Scientist: How does a small binder cover exposed leucine, isoleucine and tyrosine side chains while also accommodating the charged arginines around them? That is the problem at this site on a DNA-binding MarR family transcriptional regulator from Harryflintia acetispora.

The target sequence is: MERTNPNFNKLVHRMNRLHVLHRLYINQAAIGNGLYFGQLPILELVDEHDGCTQKELADLLQVTAPAVATSVKRLQRHGLLQKIADEEDLRCNRISITEKGRQQARRVREAFDAVDARMFKGFSEEDCADFCAYFDRAIGNLAVGEYQGRSFFSLLEQSKQEQAHHHRTREESLSD

The starting minibinder, of 78 residues, is: MTNEENIEKMKEILDLLREIIENDDDDEDEKEIFKLAQEFYSYVFELLEDDDNYEFYELLNEFDELMDKNFFGGIDED

Colleague: All structures here are computed, and each outcome reflects how a prediction rates the interface, with nothing measured.

Scientist: What comes of changing the binder's aspartate 50 to serine and tyrosine 57 to arginine?

Colleague: That mutant ranks better and becomes the best design so far. Neither position, in a loop and helix 3 respectively, makes steady contact with the target before or after. Binder Phe72 even loses contact with target Tyr36, so the contacts don't explain the gain.

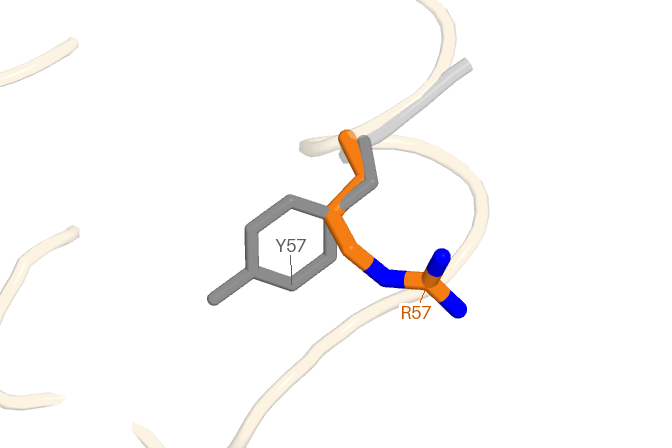
Tyrosine 57 to arginine, with the old side chain gray and the new one orange; target residues, blue in close-ups, are too distant to appear. Only one of the repeated predictions is pictured each time, with dashes for its possible hydrogen bonds; some don't hold up in repeat predictions, and the text doesn't count them.

Scientist: Building on that, what about phenylalanine 45 to leucine, aspartate 68 to asparagine and glutamate 77 to tyrosine?

Colleague: It ranks worse. In binder helix 2, Phe45 lies against target Leu24, Tyr25 and Gln28, whereas leucine reaches only Leu24. Binder Asn68 keeps the hydrogen bond to target Tyr36 but, being neutral, loses the salt bridge to Lys160. The binder also shifts, and either loss could matter.

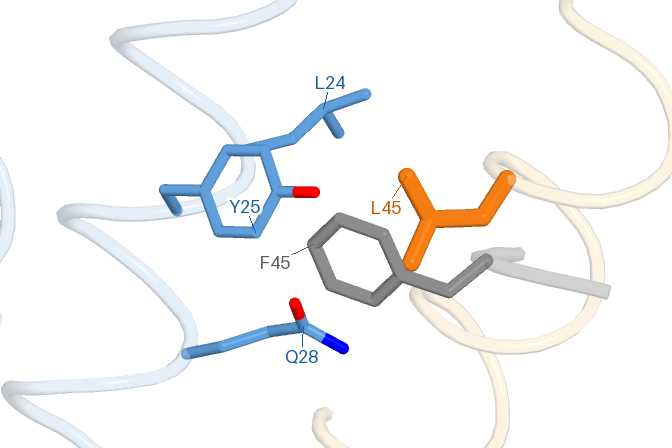
Phenylalanine 45 to leucine, beside target Leu24, Tyr25 and Gln28.

Scientist: And aspartate 24 to glutamine, aspartate 25 to glutamate, aspartate 64 to tyrosine and phenylalanine 72 to tyrosine?

Colleague: Together they rank worse than the best design so far. The binder's loop residue Asp24 pairs with target Arg74 and Arg77, and glutamine gives up both salt bridges. Binder Tyr72 stays against target Gly38 and Ile42 but trades Ala67 for Tyr36 and Val63, while binder Tyr64 meets target Arg23. The lost charge pairing may outweigh the new contacts.

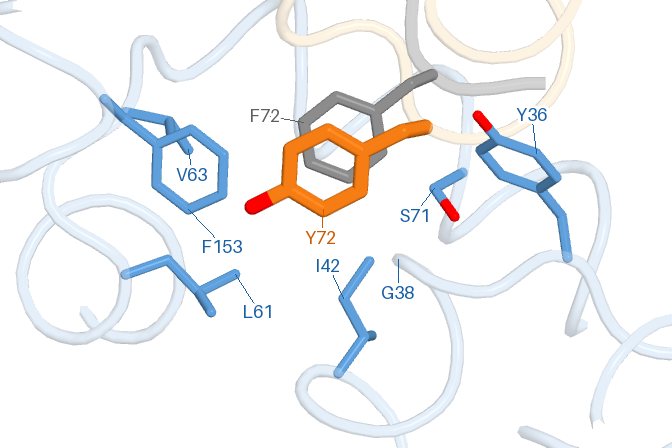
Phenylalanine 72 to tyrosine, near target Tyr36, Gly38, Ile42 and Val63.

Scientist: How about aspartate 24 to glutamate, phenylalanine 34 to lysine and phenylalanine 45 to glutamine?

Colleague: This mutant ranks far worse, and its placement is too uncertain to read contacts from. Binder Phe34 normally covers target Ile31, Gly34 and Leu35. Making both it and Phe45 polar probably strips helix 2 of much of its hydrophobic face.

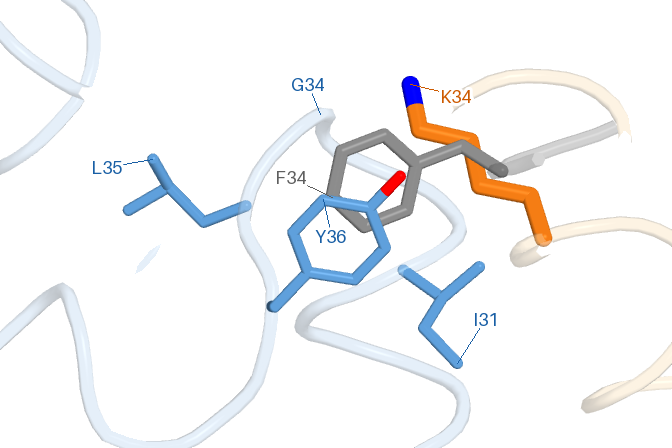
Phenylalanine 34 to lysine, with target Ile31, Gly34, Leu35 and Tyr36.

Scientist: What happens with aspartate 27 to leucine and glutamate 30 to phenylalanine?

Colleague: The pair ranks worse. Both acids, early in binder helix 2, form salt bridges with target Arg77, and Glu30 also pairs with target Arg74 and hydrogen-bonds to His78. The new leucine rests on Arg74 and the phenylalanine on His78, but neither offers a charge, which this basic patch seems to favor here.

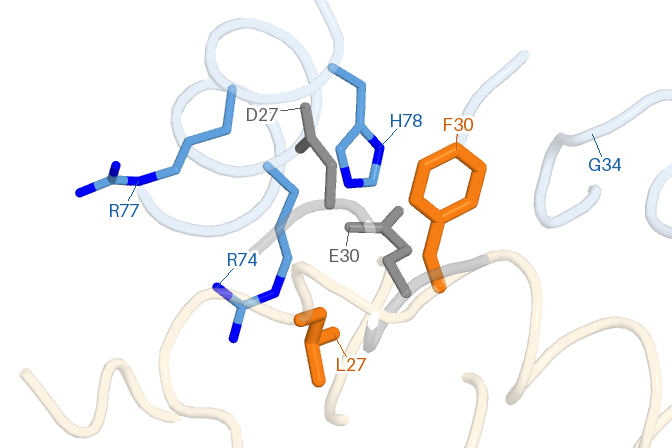
Glutamate 30 to phenylalanine and aspartate 27 to leucine, near target Arg74, Arg77 and His78.

Scientist: Take aspartate 24 to asparagine, aspartate 26 to phenylalanine, phenylalanine 72 to aspartate and glutamate 77 to serine.

Colleague: That combination ranks worse, and the binder shifts. Phe72 in binder helix 3 fits against target Gly38, Ile42 and Ala67, a nonpolar surface ill suited to aspartate, which touches only Tyr36. The salt bridges from binder Asp24 disappear too, and Phe26 leaning on target Arg74 apparently cannot compensate.

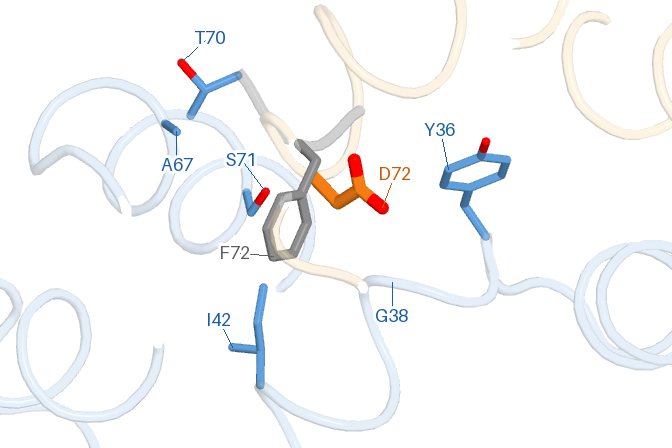
Phenylalanine 72 to aspartate, among target Tyr36, Gly38, Ile42 and Ala67.

Scientist: What of phenylalanine 45 to tyrosine with aspartate 68 to glutamate?

Colleague: It ranks far worse, with no reliable binding arrangement. The added hydroxyl may fit poorly against target Leu24, Tyr25 and Gln28, or the longer acid may upset the interactions with target Tyr36 and Lys160. This mutant cannot separate the two.

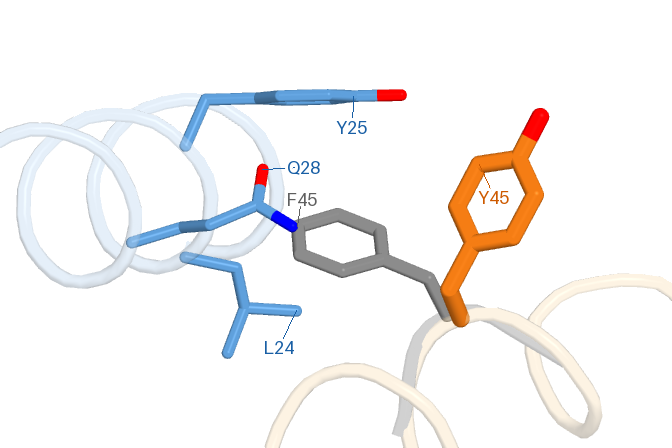
Phenylalanine 45 to tyrosine, overlaid on the earlier design's pose beside target Leu24, Tyr25 and Gln28.

Scientist: And phenylalanine 45 to leucine, leucine 60 to isoleucine, isoleucine 75 to arginine and glutamate 77 to methionine?

Colleague: These rank worse. The binder moves, and its Leu45 again keeps only target Leu24, which position 60 no longer holds. In the binder's tail, Arg75 gives up isoleucine's contacts with target Lys160, Gln161 and Ala164 and merely grazes Phe153. Lost packing is a plausible cause.

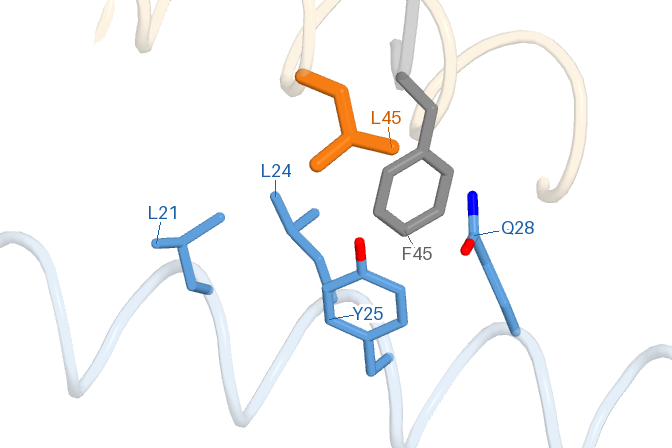
Phenylalanine 45 to leucine, with target Leu21, Leu24, Tyr25 and Gln28.

Scientist: How does tyrosine 41 to leucine fare alongside glutamate 77 to aspartate?

Colleague: The mutant ranks far worse and cannot be placed with confidence. Tyr41, in binder helix 2, spans target Leu24, Asn27 and Ile31 and hydrogen-bonds to Asn27, which a leucine side chain cannot do. Binder Glu77 only brushes target Arg168, so I suspect the lost tyrosine.

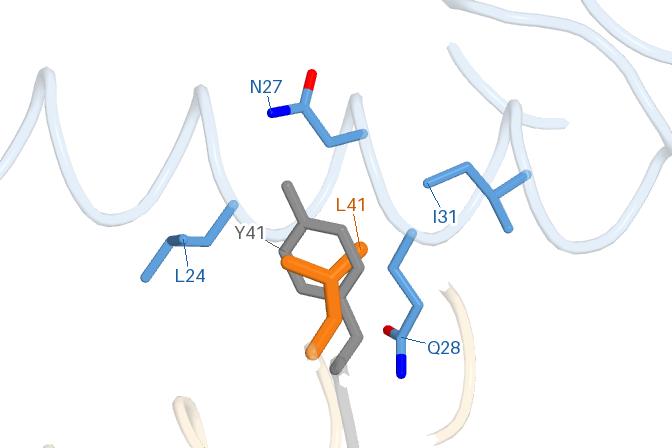
Tyrosine 41 to leucine, overlaid on the earlier design's pose near target Leu24, Asn27, Gln28 and Ile31.

Scientist: What about tyrosine 41 to arginine with glutamate 77 to glutamine?

Colleague: This also ranks far worse, again without a trustworthy complex. Arginine can form hydrogen bonds, but its charge probably suits target Leu24 and Ile31 less well than an aromatic ring does.

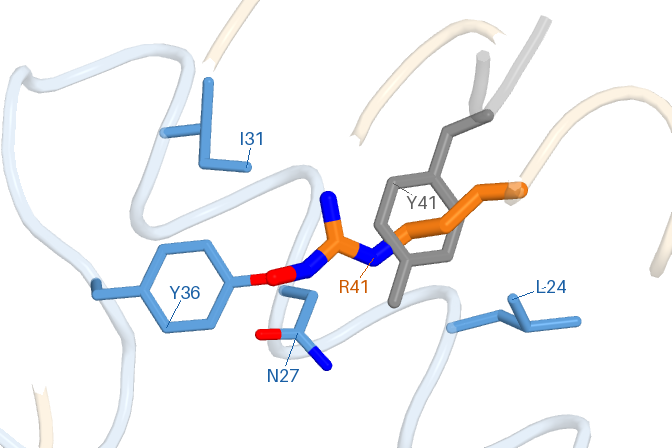
Tyrosine 41 to arginine, beside target Leu24, Asn27, Ile31 and Tyr36.

Scientist: Consider aspartate 24 to alanine, phenylalanine 45 to valine and phenylalanine 71 to leucine.

Colleague: They rank far worse, leaving the binder's position uncertain. Its Phe71 ordinarily lies against target Tyr36 and Arg74, both good partners for a flat ring. Two rings and a salt-bridging acid go at once, so the blame cannot be assigned.

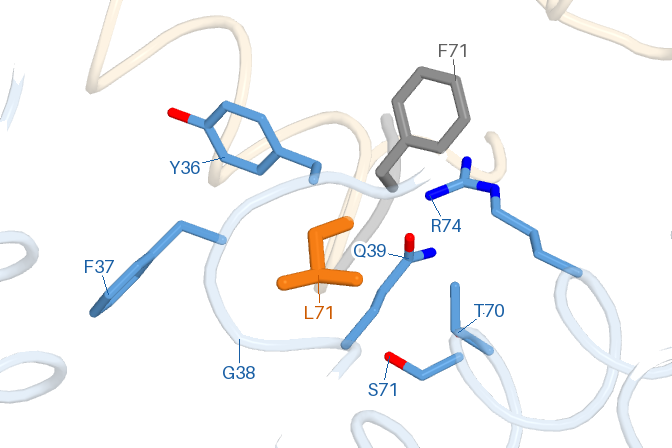
Phenylalanine 71 to leucine, near target Tyr36, Gln39, Ser71 and Arg74.

Scientist: And aspartate 25 to glutamate with phenylalanine 45 to aspartate?

Colleague: The result ranks worse, so the best design so far still carries only the Ser50 and Arg57 mutations. Binder Asp45 hydrogen-bonds to target Gln28 but abandons Leu24 and Tyr25, suggesting that a polar bond cannot replace the ring's coverage. Binder position 25 loses only a glancing contact with target Arg77.

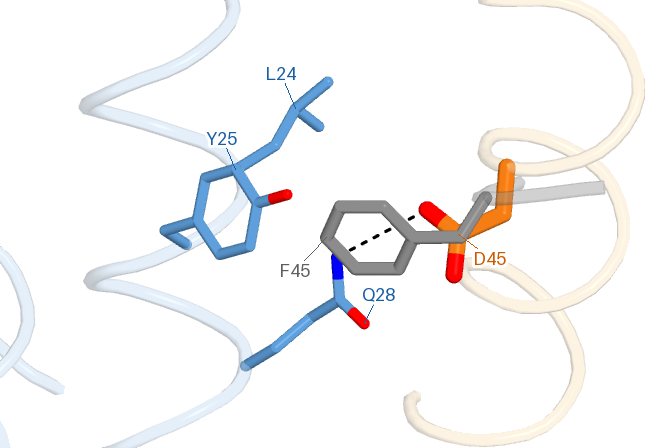
Phenylalanine 45 to aspartate, facing target Leu24, Tyr25 and Gln28.

Scientist: What about glutamine 38 to lysine, asparagine 53 to aspartate, asparagine 70 to phenylalanine and isoleucine 75 to leucine?

Colleague: This set ranks better, and all four carry forward. In binder helix 3, Phe70 keeps the backbone hydrogen bond to target Arg74 and adds packing against it, plausibly because aromatic rings suit arginine's flat, charged end. Binder Lys38 touches target Ile31 as glutamine does, position 53 stays out of contact, and Leu75 releases target Lys160, Gln161 and Ala164.

As the binder resettles, its Asp25 pairs with target Arg74 and its Phe71 forms a backbone hydrogen bond with target Ser71, though its Tyr41 leaves target Ile31. No single mutation can take the credit.

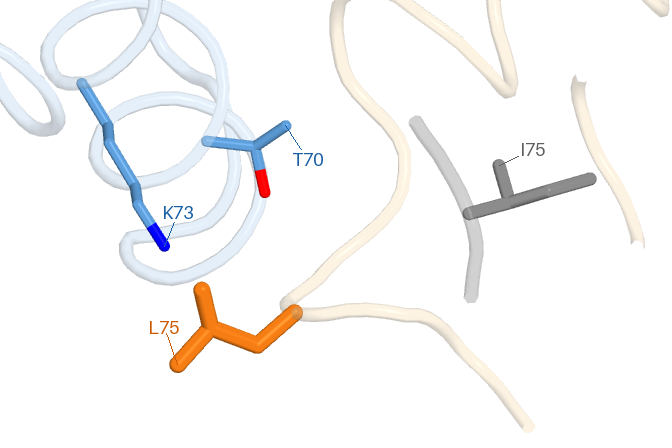
Isoleucine 75 to leucine, with the earlier binder overlaid on the new pose near target Thr70 and Lys73.

Scientist: From there, how do asparagine 6 to phenylalanine, leucine 48 to isoleucine and glutamate 58 to lysine do?

Colleague: They rank better, giving a new best design so far. In binder helix 2, Ile48 retains target Leu21 and Leu24 and adds Tyr25. The binder shifts, bringing its Tyr41 and Phe63 against target Ile31. Binder Phe6 and Lys58 make no lasting contact, and Glu58's faint touch on target Arg170 is gone. Fuller hydrophobic packing may explain the gain, though isoleucine's part isn't isolated.

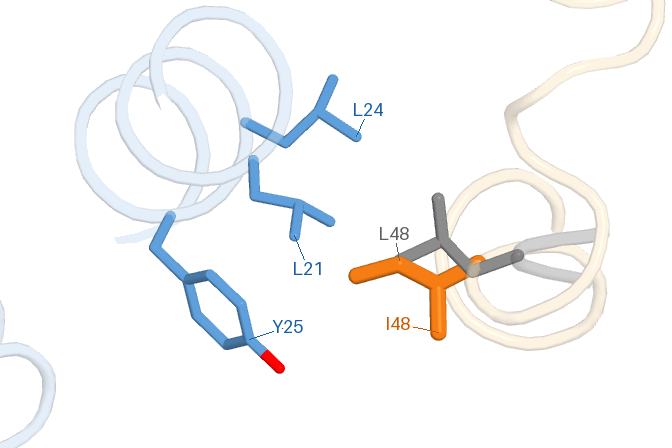
Leucine 48 to isoleucine, beside target Leu21, Leu24 and Tyr25.

Scientist: And tyrosine 41 to leucine, leucine 60 to serine and asparagine 61 to tyrosine?

Colleague: That mutant ranks worse. Binder Leu41 still touches target Asn27 and Gln28, but loses the hydrogen bond and the contacts with Leu24 and Ile31. The binder's small Ser60 scarcely reaches target Leu24, its Ile48 loses that residue, and position 61 remains out of contact. The hydrophobic patch seems less well covered.

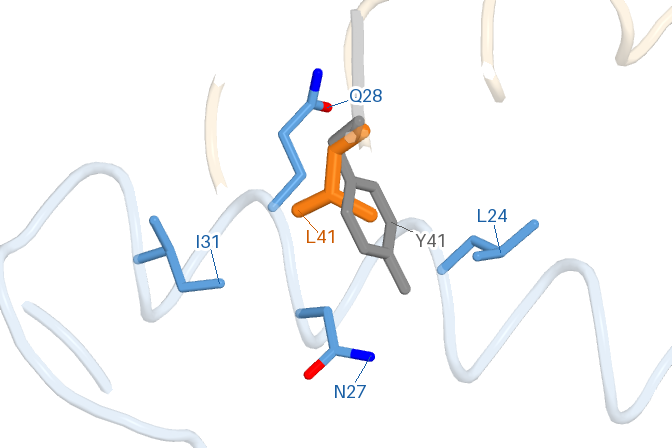
Tyrosine 41 to leucine, with the earlier binder overlaid on the new pose near target Leu24, Asn27, Gln28 and Ile31.

Scientist: Which design is best overall?

Colleague: The one carrying Phe6, Lys38, Ile48, Ser50, Asp53, Arg57, Lys58, Phe70 and Leu75. It ranks far better than the start, with a confidently predicted interface.

Its sequence is: MTNEEFIEKMKEILDLLREIIENDDDDEDEKEIFKLAKEFYSYVFELIESDDDYEFRKLLNEFDELMDKFFFGGLDED

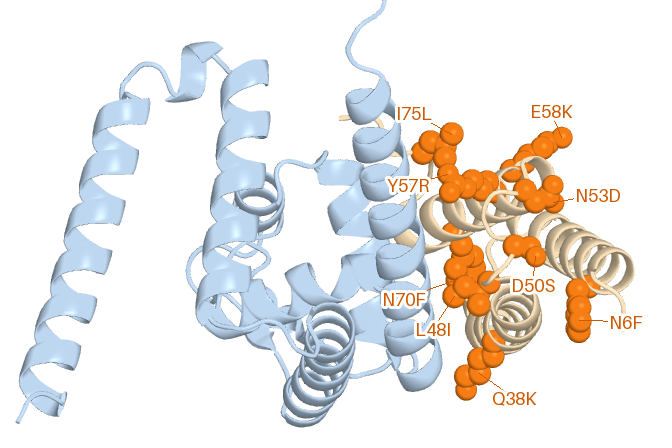
The final complex, with the target pale blue, the binder pale orange and side chains that differ from the start as orange spheres.

Scientist: So what does this target want from a binder?

Colleague: The predictions favor a broad hydrophobic face on helix 2: Phe34 over target Ile31 and Leu35, Tyr41 spanning target Leu24 and Ile31 while hydrogen-bonding to Asn27, and Phe45 and Ile48 over target Leu24 and Tyr25. On helix 3 they favor Leu60 against target Leu24, rings at 70 and 71 against target Arg74, Phe72 by target Ile42, and Asp68 hydrogen-bonded to target Tyr36. Around the edges they favor acids, with binder Asp25, Asp27 and Glu30 facing target Arg74 and Arg77, and binder Asp51 and Asp64 facing target Arg17 and Arg23.

Because the mutations come in groups, individual preferences remain inferences. Still, the predictions argue against neutralizing the acids that pair with arginines, and against making the binder's aromatic residues at 34, 41, 45, 71 and 72 smaller or more polar.